# Mutating a minibinder against 6-carboxy-5,6,7,8-tetrahydropterin synthase

The target was 6-carboxy-5,6,7,8-tetrahydropterin synthase from Bacteroidota.

Target sequence: MLQITKIFNFETAHALHGYAGKCRNLHGHSYKLHVTVSSKTPEEGYLGGTGILMDFKDLKKLVNEKVVDKFDHRLILSKAYLAANPNLGELENLEIWDMEPSAENIILYIKEELKGGFPEDVELVKLVLYETSDSYAEWIK

Starting binder sequence: GIYFEKKDGYELVFDSDNRFLLVFEPKGRLHILPVDKNYNVQVPDDFQHVRKHADEFIESVQQ

Backbone model:
Amino acid sequence: MLQITKIFNFETAHALHGYAGKCRNLHGHSYKLHVTVSSKTPEEGYLGGTGILMDFKDLKKLVNEKVVDKFDHRLILSKAYLAANPNLGELENLEIWDMEPSAENIILYIKEELKGGFPEDVELVKLVLYETSDSYAEWIK
Amino acid sequence: GIYFEKKDGYELVFDSDNRFLLVFEPKGRLHILPVDKNYNVQVPDDFQHVRKHADEFIESVQQ
């Protein structure tokens, strides 16, 4: 199956409430996000028309607007974490989530933000989110 | 503990257990700066403009 992927980076801080270990502390990551799309109507042989599945510039614009601009240089905390640390509620650069902002939940959030944003004949088929060079979460359609 | 300060358009958050300092510049840029066991903030050469606020905040946390 023919697919195309674009890679994005953003800097986000977070903490996980109720988790044992270091992830319960405030910390940040240089996230690397792979966004992969495919055709809803795949064909055998060469692509017709323009020969393009989706313009990489259009994919870049969509993901920057829906994802990167919202996550970059932000701190994400759950309501539960804030209840335990109420002085942080005054922070202006804070995103408050109902759930814990784990890599798993961040990738699921990204999937929902991108939903419906692609051209009619294009679908999101895979997301990969690296927290470090060797640790990632993956969503596959 | 977790310590928080707003000053001069900066927002600073320090987690003393993990020894990381979060510095949000007035324009919202986030710096994630290690703080060593002696409470010295490790500020990269390219971002020395945040050092005064970072150092003052960490000094205040120690008191």
């Amino acid at each position: 199956m023919l697919q195309i992927t674009k890679i994005f980076n953003f800097e986000t801080a977070h903490a996980l409430h109720g988790y044992a270990g270091k992830c319960r502390n405030l910390h940040g990551h240089s996230y690397k996000l792979h966004v992969t799309v495919s055709s809803k109507t795949p064909e055998e042989g060469y692509l017709g028309g323009t020969g393009i599945l989706m313009d990489f510039k259009d994919l870049k614009k969509l993901v920057n607007e829906k994802v990167v601009d919202k996550f970059d240089h932000r701190l994400i905390l759950s309501k539960a974490y804030l209840a335990a640390n109420p002085n942080l509620g005054e922070l202006e650069n804070l995103e408050i989530w109902d759930m814990e902002p784990s890599a798993e939940n961040i990738i699921l959030y990204i999937k929902e933000e991108l939903k419906g944003g692609f051209p009619e004949d294009v679908e999101l088929v895979k997301l990969v989110l690296y927290e470090t060079s060797d640790s990632y979460a993956e969503w596959i359609k | 503990g977790i310590y928080f300060e707003k000053k001069d358009g900066y927002e600073l958050v320090f987690d003393s257990d993990n020894r990381f300092l979060l510095v949000f510049e007035p324009k919202g840029r986030l710096h994630i700066l290690p703080v060593d066991k002696n409470y010295n903030v490790q500020v990269p050469d390219d971002f020395q403009h945040v050092r005064k606020h970072a150092d003052e905040f960490i000094e205040s946390v120690q008191q």

Nothing was measured in the laboratory: every structure and every effect on binding is a model's prediction.

## His31→Tyr

Predicted affinity for the target fell after His31→Tyr. The binder's His31, in its fourth strand, had made no steady contact with the target, yet the tyrosine candidate could not be placed with confidence. The contacts did not explain this, and the starting design remained the parent sequence.

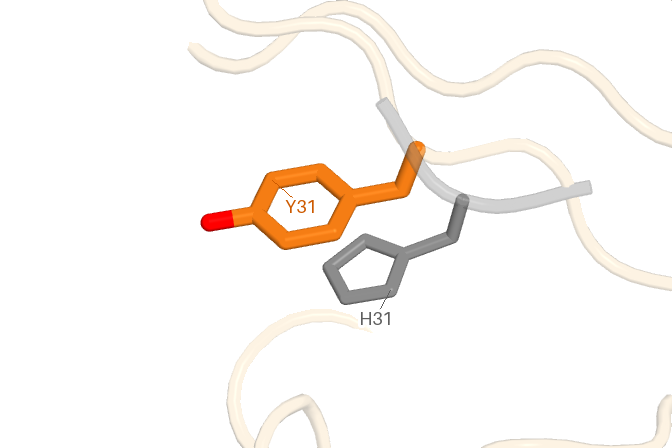
His31→Tyr, with no target residue near enough to draw; in the close-ups, the old side chain is gray, the new one orange and target residues blue. These views use one predicted model apiece and draw its polar contacts as dashes; the discussion ignores those that don't recur across predictions.

## Leu30→Asn

Applied to the parent sequence, Leu30→Asn strongly disfavored predicted binding. Leu30, in the binder's fourth strand, had packed against the target's His73 and made a backbone hydrogen bond to it. Asparagine left no reliable pose and was dropped. It is similar in size but polar, which suggested that the site needed a hydrophobic side chain.

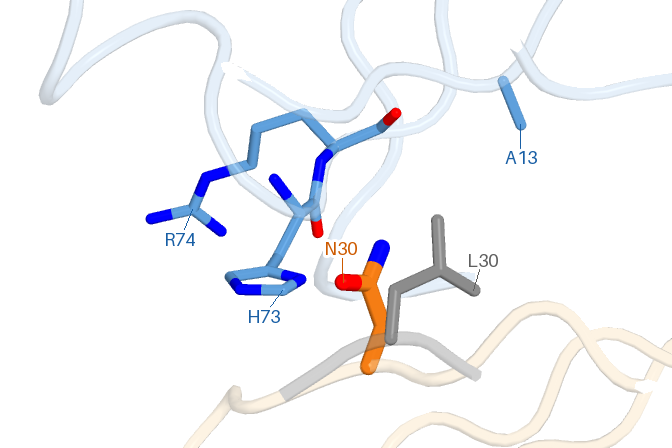
Leu30→Asn beside the target's Ala13, His73 and Arg74.

## Glu11→Gln

For Glu11→Gln, the predicted verdict was a gain, and this candidate became the parent sequence. Glu11, in the binder's second strand, had held its negative charge close to the target's equally negative Glu92. Glutamine kept the packing against target Leu91 and Glu92 and the hydrogen bonds to the Glu92 backbone and to Asn93. A bond to the Asn93 backbone was lost, as was the contact between binder Ile2 and target Tyr81. Removing the repulsion while preserving side-chain shape probably outweighed these losses.

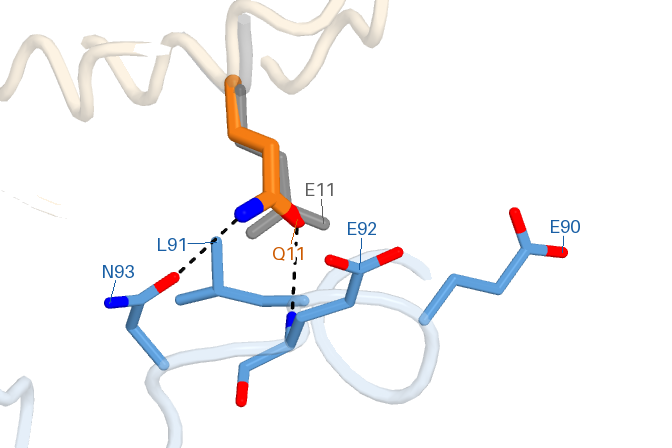
Glu11→Gln with target residues Glu90, Leu91, Glu92 and Asn93.

## Ile2→Val

Within the binder, Ile2→Val barely altered predicted affinity, so isoleucine stayed. In the first strand, Ile2 had rested against the target's Leu26, Asn85 and Leu88, with a backbone hydrogen bond to Asn87. The shorter valine gave up only Leu26, a contact that appeared dispensable while the side chain remained hydrophobic.

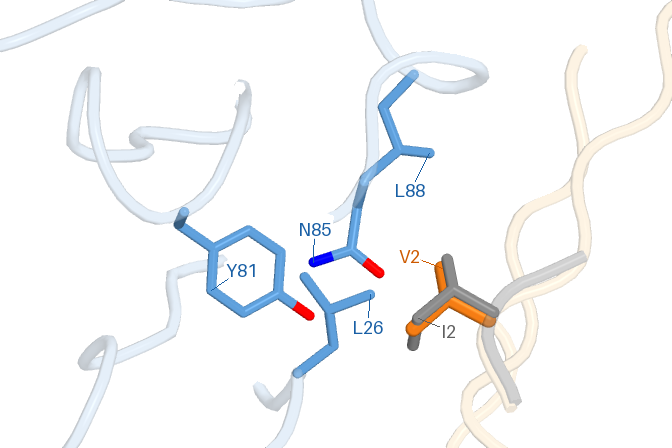
Ile2→Val among the target's Leu26, Tyr81, Asn85 and Leu88.

## Leu30→Tyr

Modelled binding with Leu30→Tyr worsened sharply, and the mutation was discarded. Where leucine had packed and hydrogen-bonded at the target's His73, tyrosine gave no dependable arrangement of the complex. Its large, rigid ring may not have fitted, implying that shape mattered here as well as polarity.

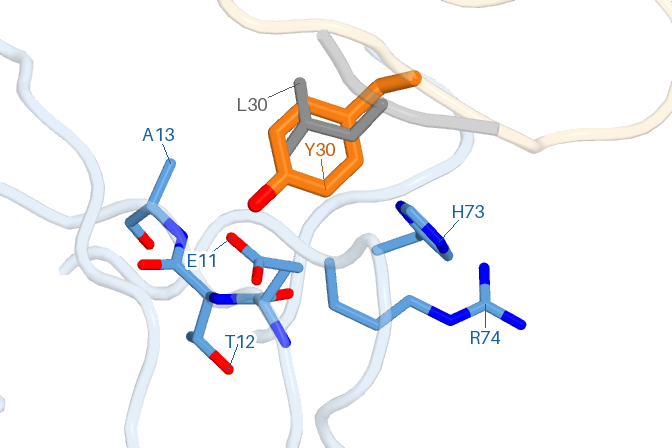
Leu30→Tyr near target Thr12, Ala13, His73 and Arg74.

## Ile2→Thr

Predicted affinity was greatly reduced after Ile2→Thr, which was not kept. The backbone bond to the target's Asn87 survived, but packing against its Leu26, Asn85 and Leu88 vanished. Binder Gln11 also lost its bond to target Asn93, and binder Val13 its contact with Leu88. New contacts with target Lys22, His73 and Leu75 did not compensate. Threonine is essentially the tolerated valine with a hydroxyl in place of a methyl, so polarity was the likely problem.

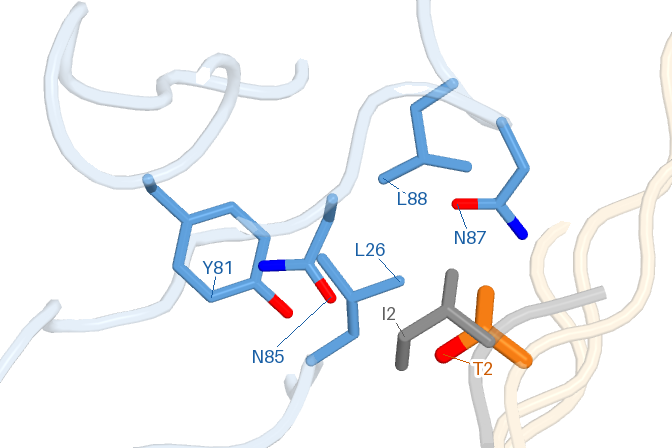
Ile2→Thr with the target's Leu26, Asn85, Asn87 and Leu88.

## Gln11→His

In the parent sequence, Gln11→His was computed to disfavor binding heavily and was set aside. Glutamine had lain against the target's Leu91 and Glu92, hydrogen-bonding to the Glu92 backbone and to Asn93. With histidine, the binder's position became uncertain. A stiff ring probably could not present its polar atoms where the flexible amide had.

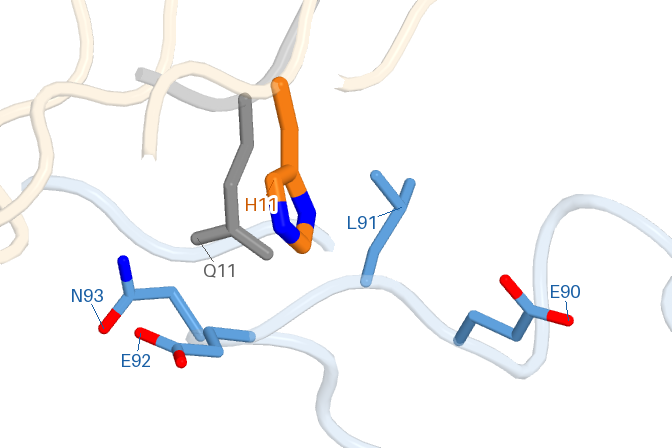
Gln11→His facing target Leu91, Glu92 and Asn93.

## Asn18→Thr

The predicted verdict on Asn18→Thr was neutral, leaving the parent sequence unchanged. In this binder loop, asparagine and threonine both packed against the target's Asn25 and hydrogen-bonded to its Leu26 backbone. Either small polar side chain seemed able to fill the role.

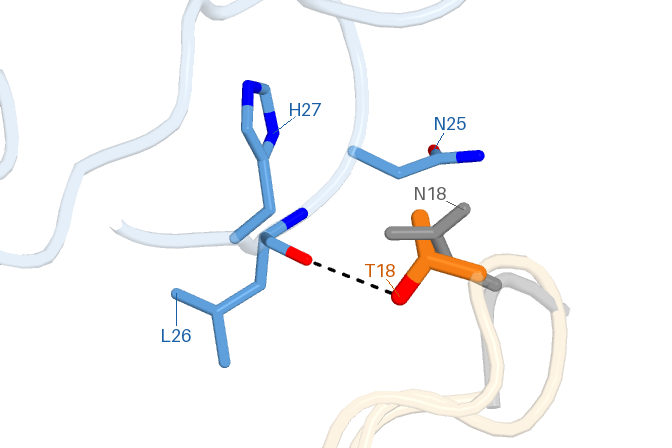
Asn18→Thr beside the target's Asn25, Leu26 and His27.

## Phe20→Pro

The Phe20→Pro mutation markedly decreased the binder's predicted affinity and was rejected. Phe20, in the third strand, had leaned on the target's His27, whereas the proline candidate had no trustworthy pose. Besides removing the aromatic ring, proline constrains the backbone and lacks an amide hydrogen, so it may have disrupted the strand.

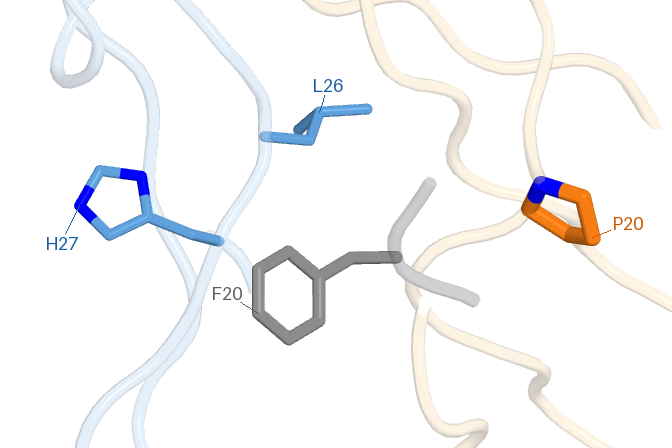
Phe20→Pro, overlaid on the parent's pose, with target Leu26 and His27.

## Ile32→Leu

Predicted binding improved with Ile32→Leu, and the mutation joined Gln11 in the parent sequence. Isoleucine, in the binder's fourth strand, had packed against the target's Gly28. Leucine kept that contact and also reached target His29. The two residues are isomers, but leucine branches farther from the backbone, which may have suited this surface better.

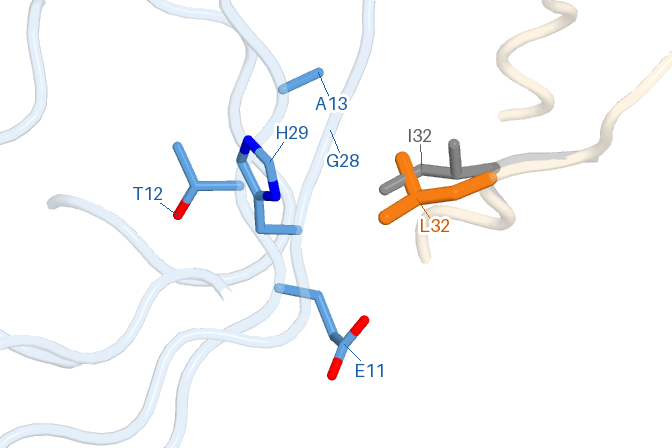
Ile32→Leu near the target's Ala13, Gly28 and His29.

## Lys6→Gly

After Lys6→Gly, computed affinity dropped steeply, so lysine was retained. From the binder's first strand, Lys6 had packed against the target's Glu90, hydrogen-bonded to its backbone and formed a salt bridge with Glu92. The glycine candidate could not be confidently positioned. It probably suffered from losing a positive charge at this acidic loop, though glycine may also have loosened the strand.

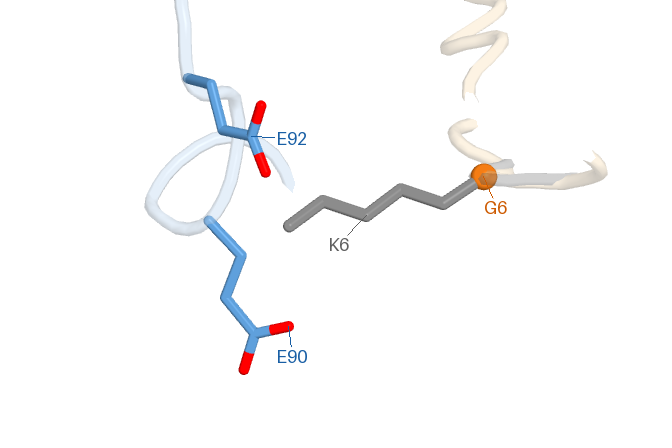
Lys6→Gly, superposed on the parent's pose, with target Glu90 and Glu92.

## Arg29→Leu

Applied to the parent sequence, Arg29→Leu was predicted to be roughly binding-neutral and was not adopted. Arginine, in the binder's fourth strand, had only grazed the target's His73, while leucine packed against it. An added contact did not necessarily mean a better design.

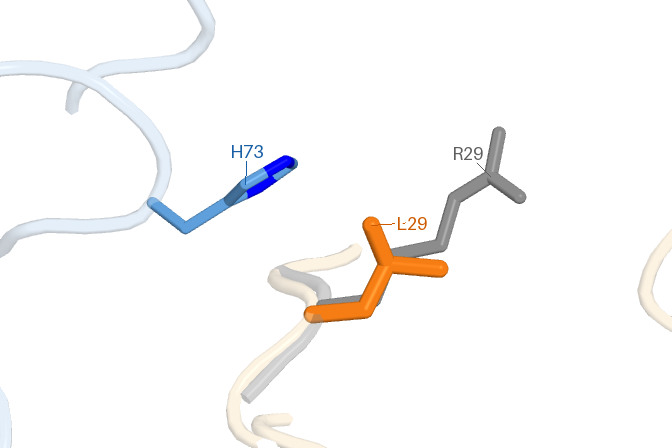
Arg29→Leu next to the target's His73.

## Leu30→Glu

For Leu30→Glu, the predicted verdict was a large loss, and leucine stayed. Its packing and backbone bond at the target's His73 gave way to an unresolved binding mode. Placing a charge at a packing site is often costly. Together with asparagine and tyrosine, this pointed to a need for a medium-sized, nonpolar side chain.

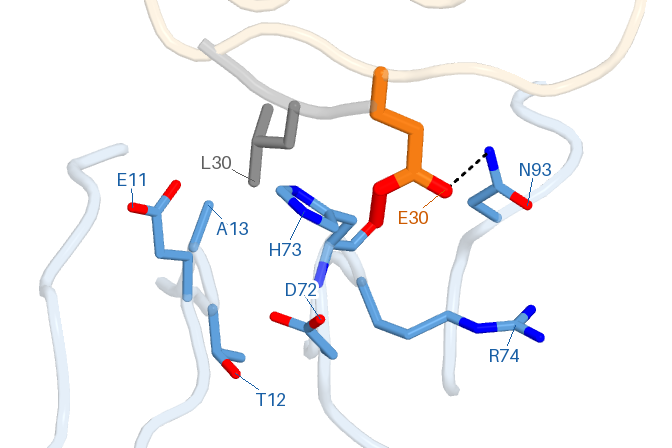
Leu30→Glu with target Ala13, Asp72, His73 and Arg74.

## Leu22→Lys

Within the binder, Leu22→Lys lowered predicted affinity substantially and was not carried forward. Leu22, in the third strand, had nestled against the target's Ala13, Leu26 and Leu75. Lysine yielded no convincing pose, plausibly because these nonpolar residues offered its charge no partner.

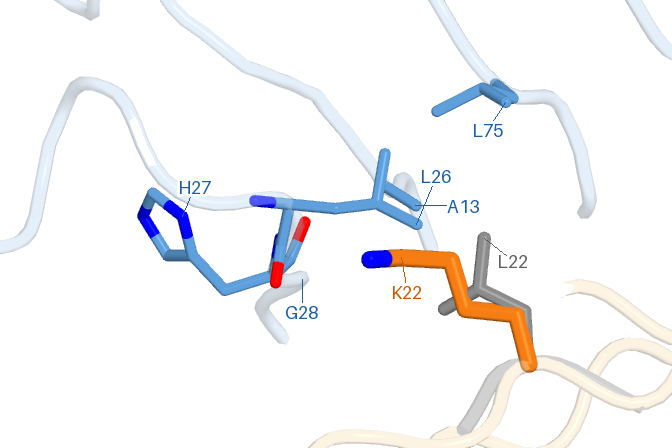
Leu22→Lys, laid onto the parent's pose, among target Ala13, Leu26 and Leu75.

## Asp15→Glu

Modelled binding with Asp15→Glu became much worse, so aspartate was kept. Asp15, in the binder's second strand, had packed against the target's Leu26 and hydrogen-bonded to its backbone. Glutamate made no lasting contact, and the pose shifted. Binder Lys6 lost its salt bridge with target Glu92, and binder Gln11 its bond to Asn93. Since the charge was unchanged, the extra length was the likely cause.

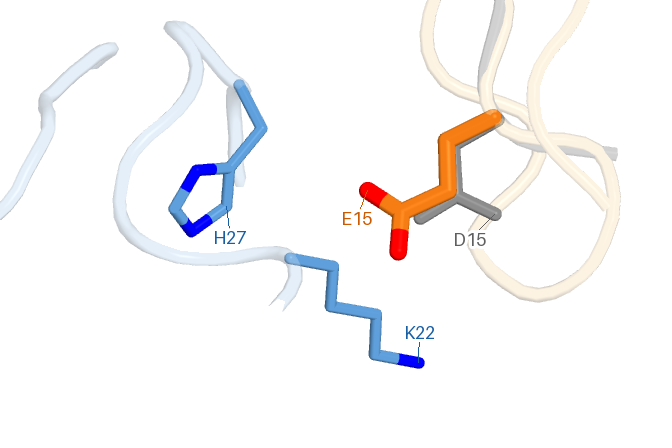
Asp15→Glu near target Lys22 and His27, with the parent binder laid onto the candidate's pose.

## Gly28→Ala

Predicted affinity was far lower after Gly28→Ala, which was discarded. At this position in the binder's fourth strand, both residues merely brushed the target's His73 and Asn93, so the contacts offered no explanation. The binder may have needed a backbone conformation that favors glycine.

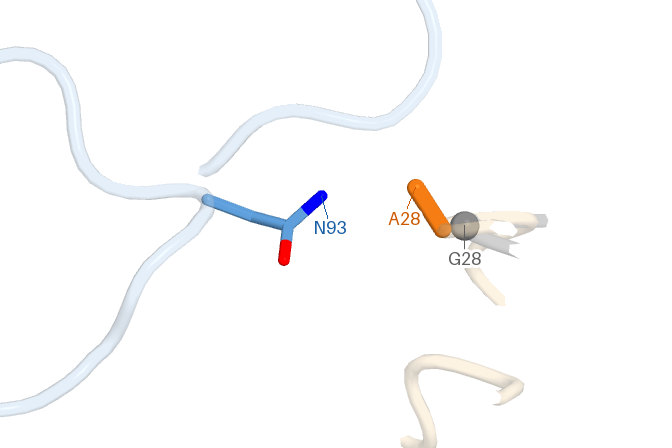
The binder's Gly28→Ala beside target Asn93.

## Gln11→Thr

Introduced into the parent sequence, Gln11→Thr strongly disfavored computed binding, and glutamine remained. Its packing and hydrogen bonds along the target's Leu91, Glu92 and Asn93 were replaced by an uncertain pose. Threonine was probably too short. Both glutamate and glutamine had made contacts here, unlike histidine or threonine, suggesting a need for a long, flexible, polar side chain.

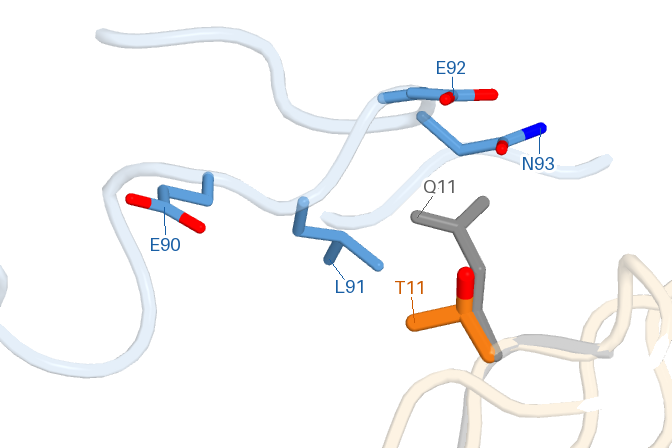
Gln11→Thr, overlaid on the parent's pose, with target Leu91, Glu92 and Asn93.

## Phe24→Tyr

The predicted verdict on Phe24→Tyr was a heavy loss, and it was not retained. Phenylalanine, in the binder's third strand, had packed against the target's Leu91 and Asn93. Tyrosine hydrogen-bonded to the backbones of target Leu75 and Asn93 and still touched Asn93, but left Leu91.

Elsewhere, binder Arg29 and Leu30 gained packing against target His73 and Arg74, respectively. However, binder Lys6 stopped packing against Glu90, Gln11 lost its bond to Asn93, and Leu32 parted from His29. Accommodating the hydroxyl appeared to cost more than its hydrogen bonds returned.

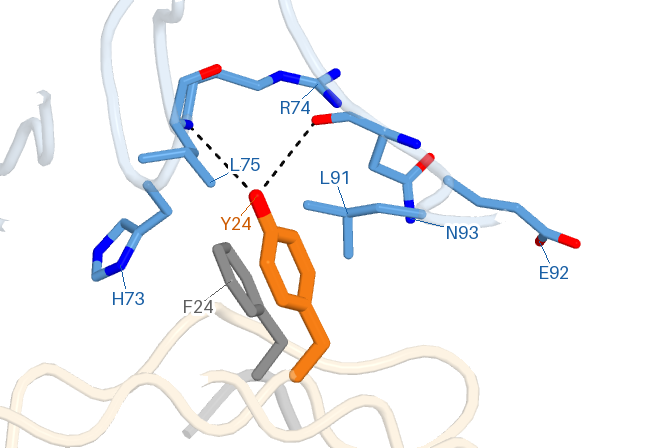
Phe24→Tyr with the target's Leu75, Leu91 and Asn93.

## Phe20→Thr

Within the binder, Phe20→Thr increased predicted affinity and entered the parent sequence. Phenylalanine's packing against the target's His27 was replaced by only a glancing contact with Leu26. Elsewhere, binder Ile2 packed against target Leu26, Lys6 packed against Glu92, and Asp15 gained a hydrogen bond to Asn25. Binder Val13, Leu22 and Leu32 lost contacts with target Leu26, Ala13 and Gly28, respectively.

The smaller, strand-friendly threonine may have let the binder settle more favorably. The result also suggested that proline's problem had been its backbone rather than the missing ring.

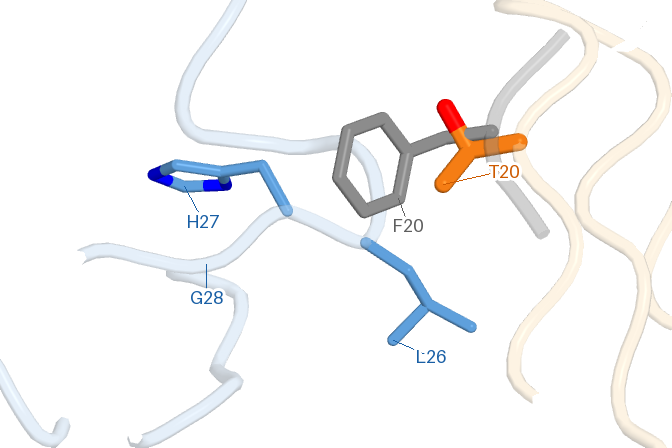
Phe20→Thr beside the target's Leu26, His27 and Gly28.

## The resulting design

The best design combined Glu11→Gln, Ile32→Leu and Phe20→Thr. It was predicted to bind far better than the starting design, with a confidently modelled interface.

Final binder sequence: GIYFEKKDGYQLVFDSDNRTLLVFEPKGRLHLLPVDKNYNVQVPDDFQHVRKHADEFIESVQQ

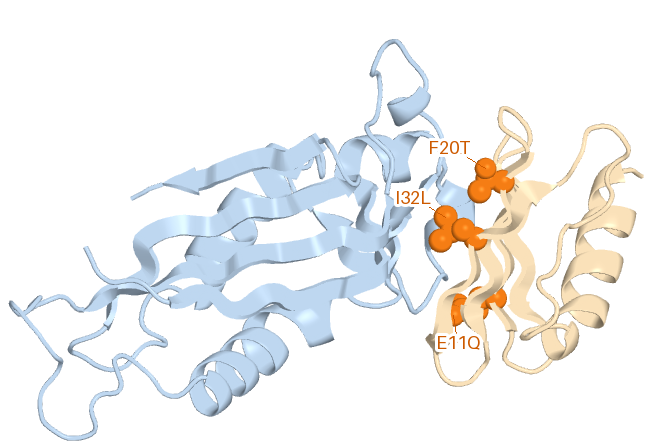
The final complex, with the target pale blue, the binder pale orange and the side chains that differ from the start as orange spheres.

## What the predictions favored against this target

The predictions favored a binder whose strands laid nonpolar side chains against the target's Leu26, Leu75, Leu88 and Leu91. Binder Ile2, Phe4, Val13, Leu22 and Phe24 supplied this packing, although positions 4 and 13 were never varied. Position 2 accepted isoleucine or valine. Leucine was preferred at binder position 30, against target His73, and at position 32, which met target His27 in the final complex.

The polar contacts called for suitable charge and reach. The target's acidic loop around Glu90 and Glu92 favored a positive Lys6 and a long, neutral Gln11, which also bonded to Asn93. Target Asn25 and the Leu26 backbone suited the short Asp15 and either asparagine or threonine at binder position 18. Position 20 did better with a small threonine than with phenylalanine.

The models argued against polar or charged replacements at binder positions 2, 22, 24 and 30, and against a ring at 11 or 30. They also disfavored an acid or a short side chain at 11, glycine at 6, a longer acid at 15 and proline at 20. Binder Gly28 and His31 were best left alone despite touching the target little or not at all. Overall, the predictions favored matching shape and charge over simply adding contacts.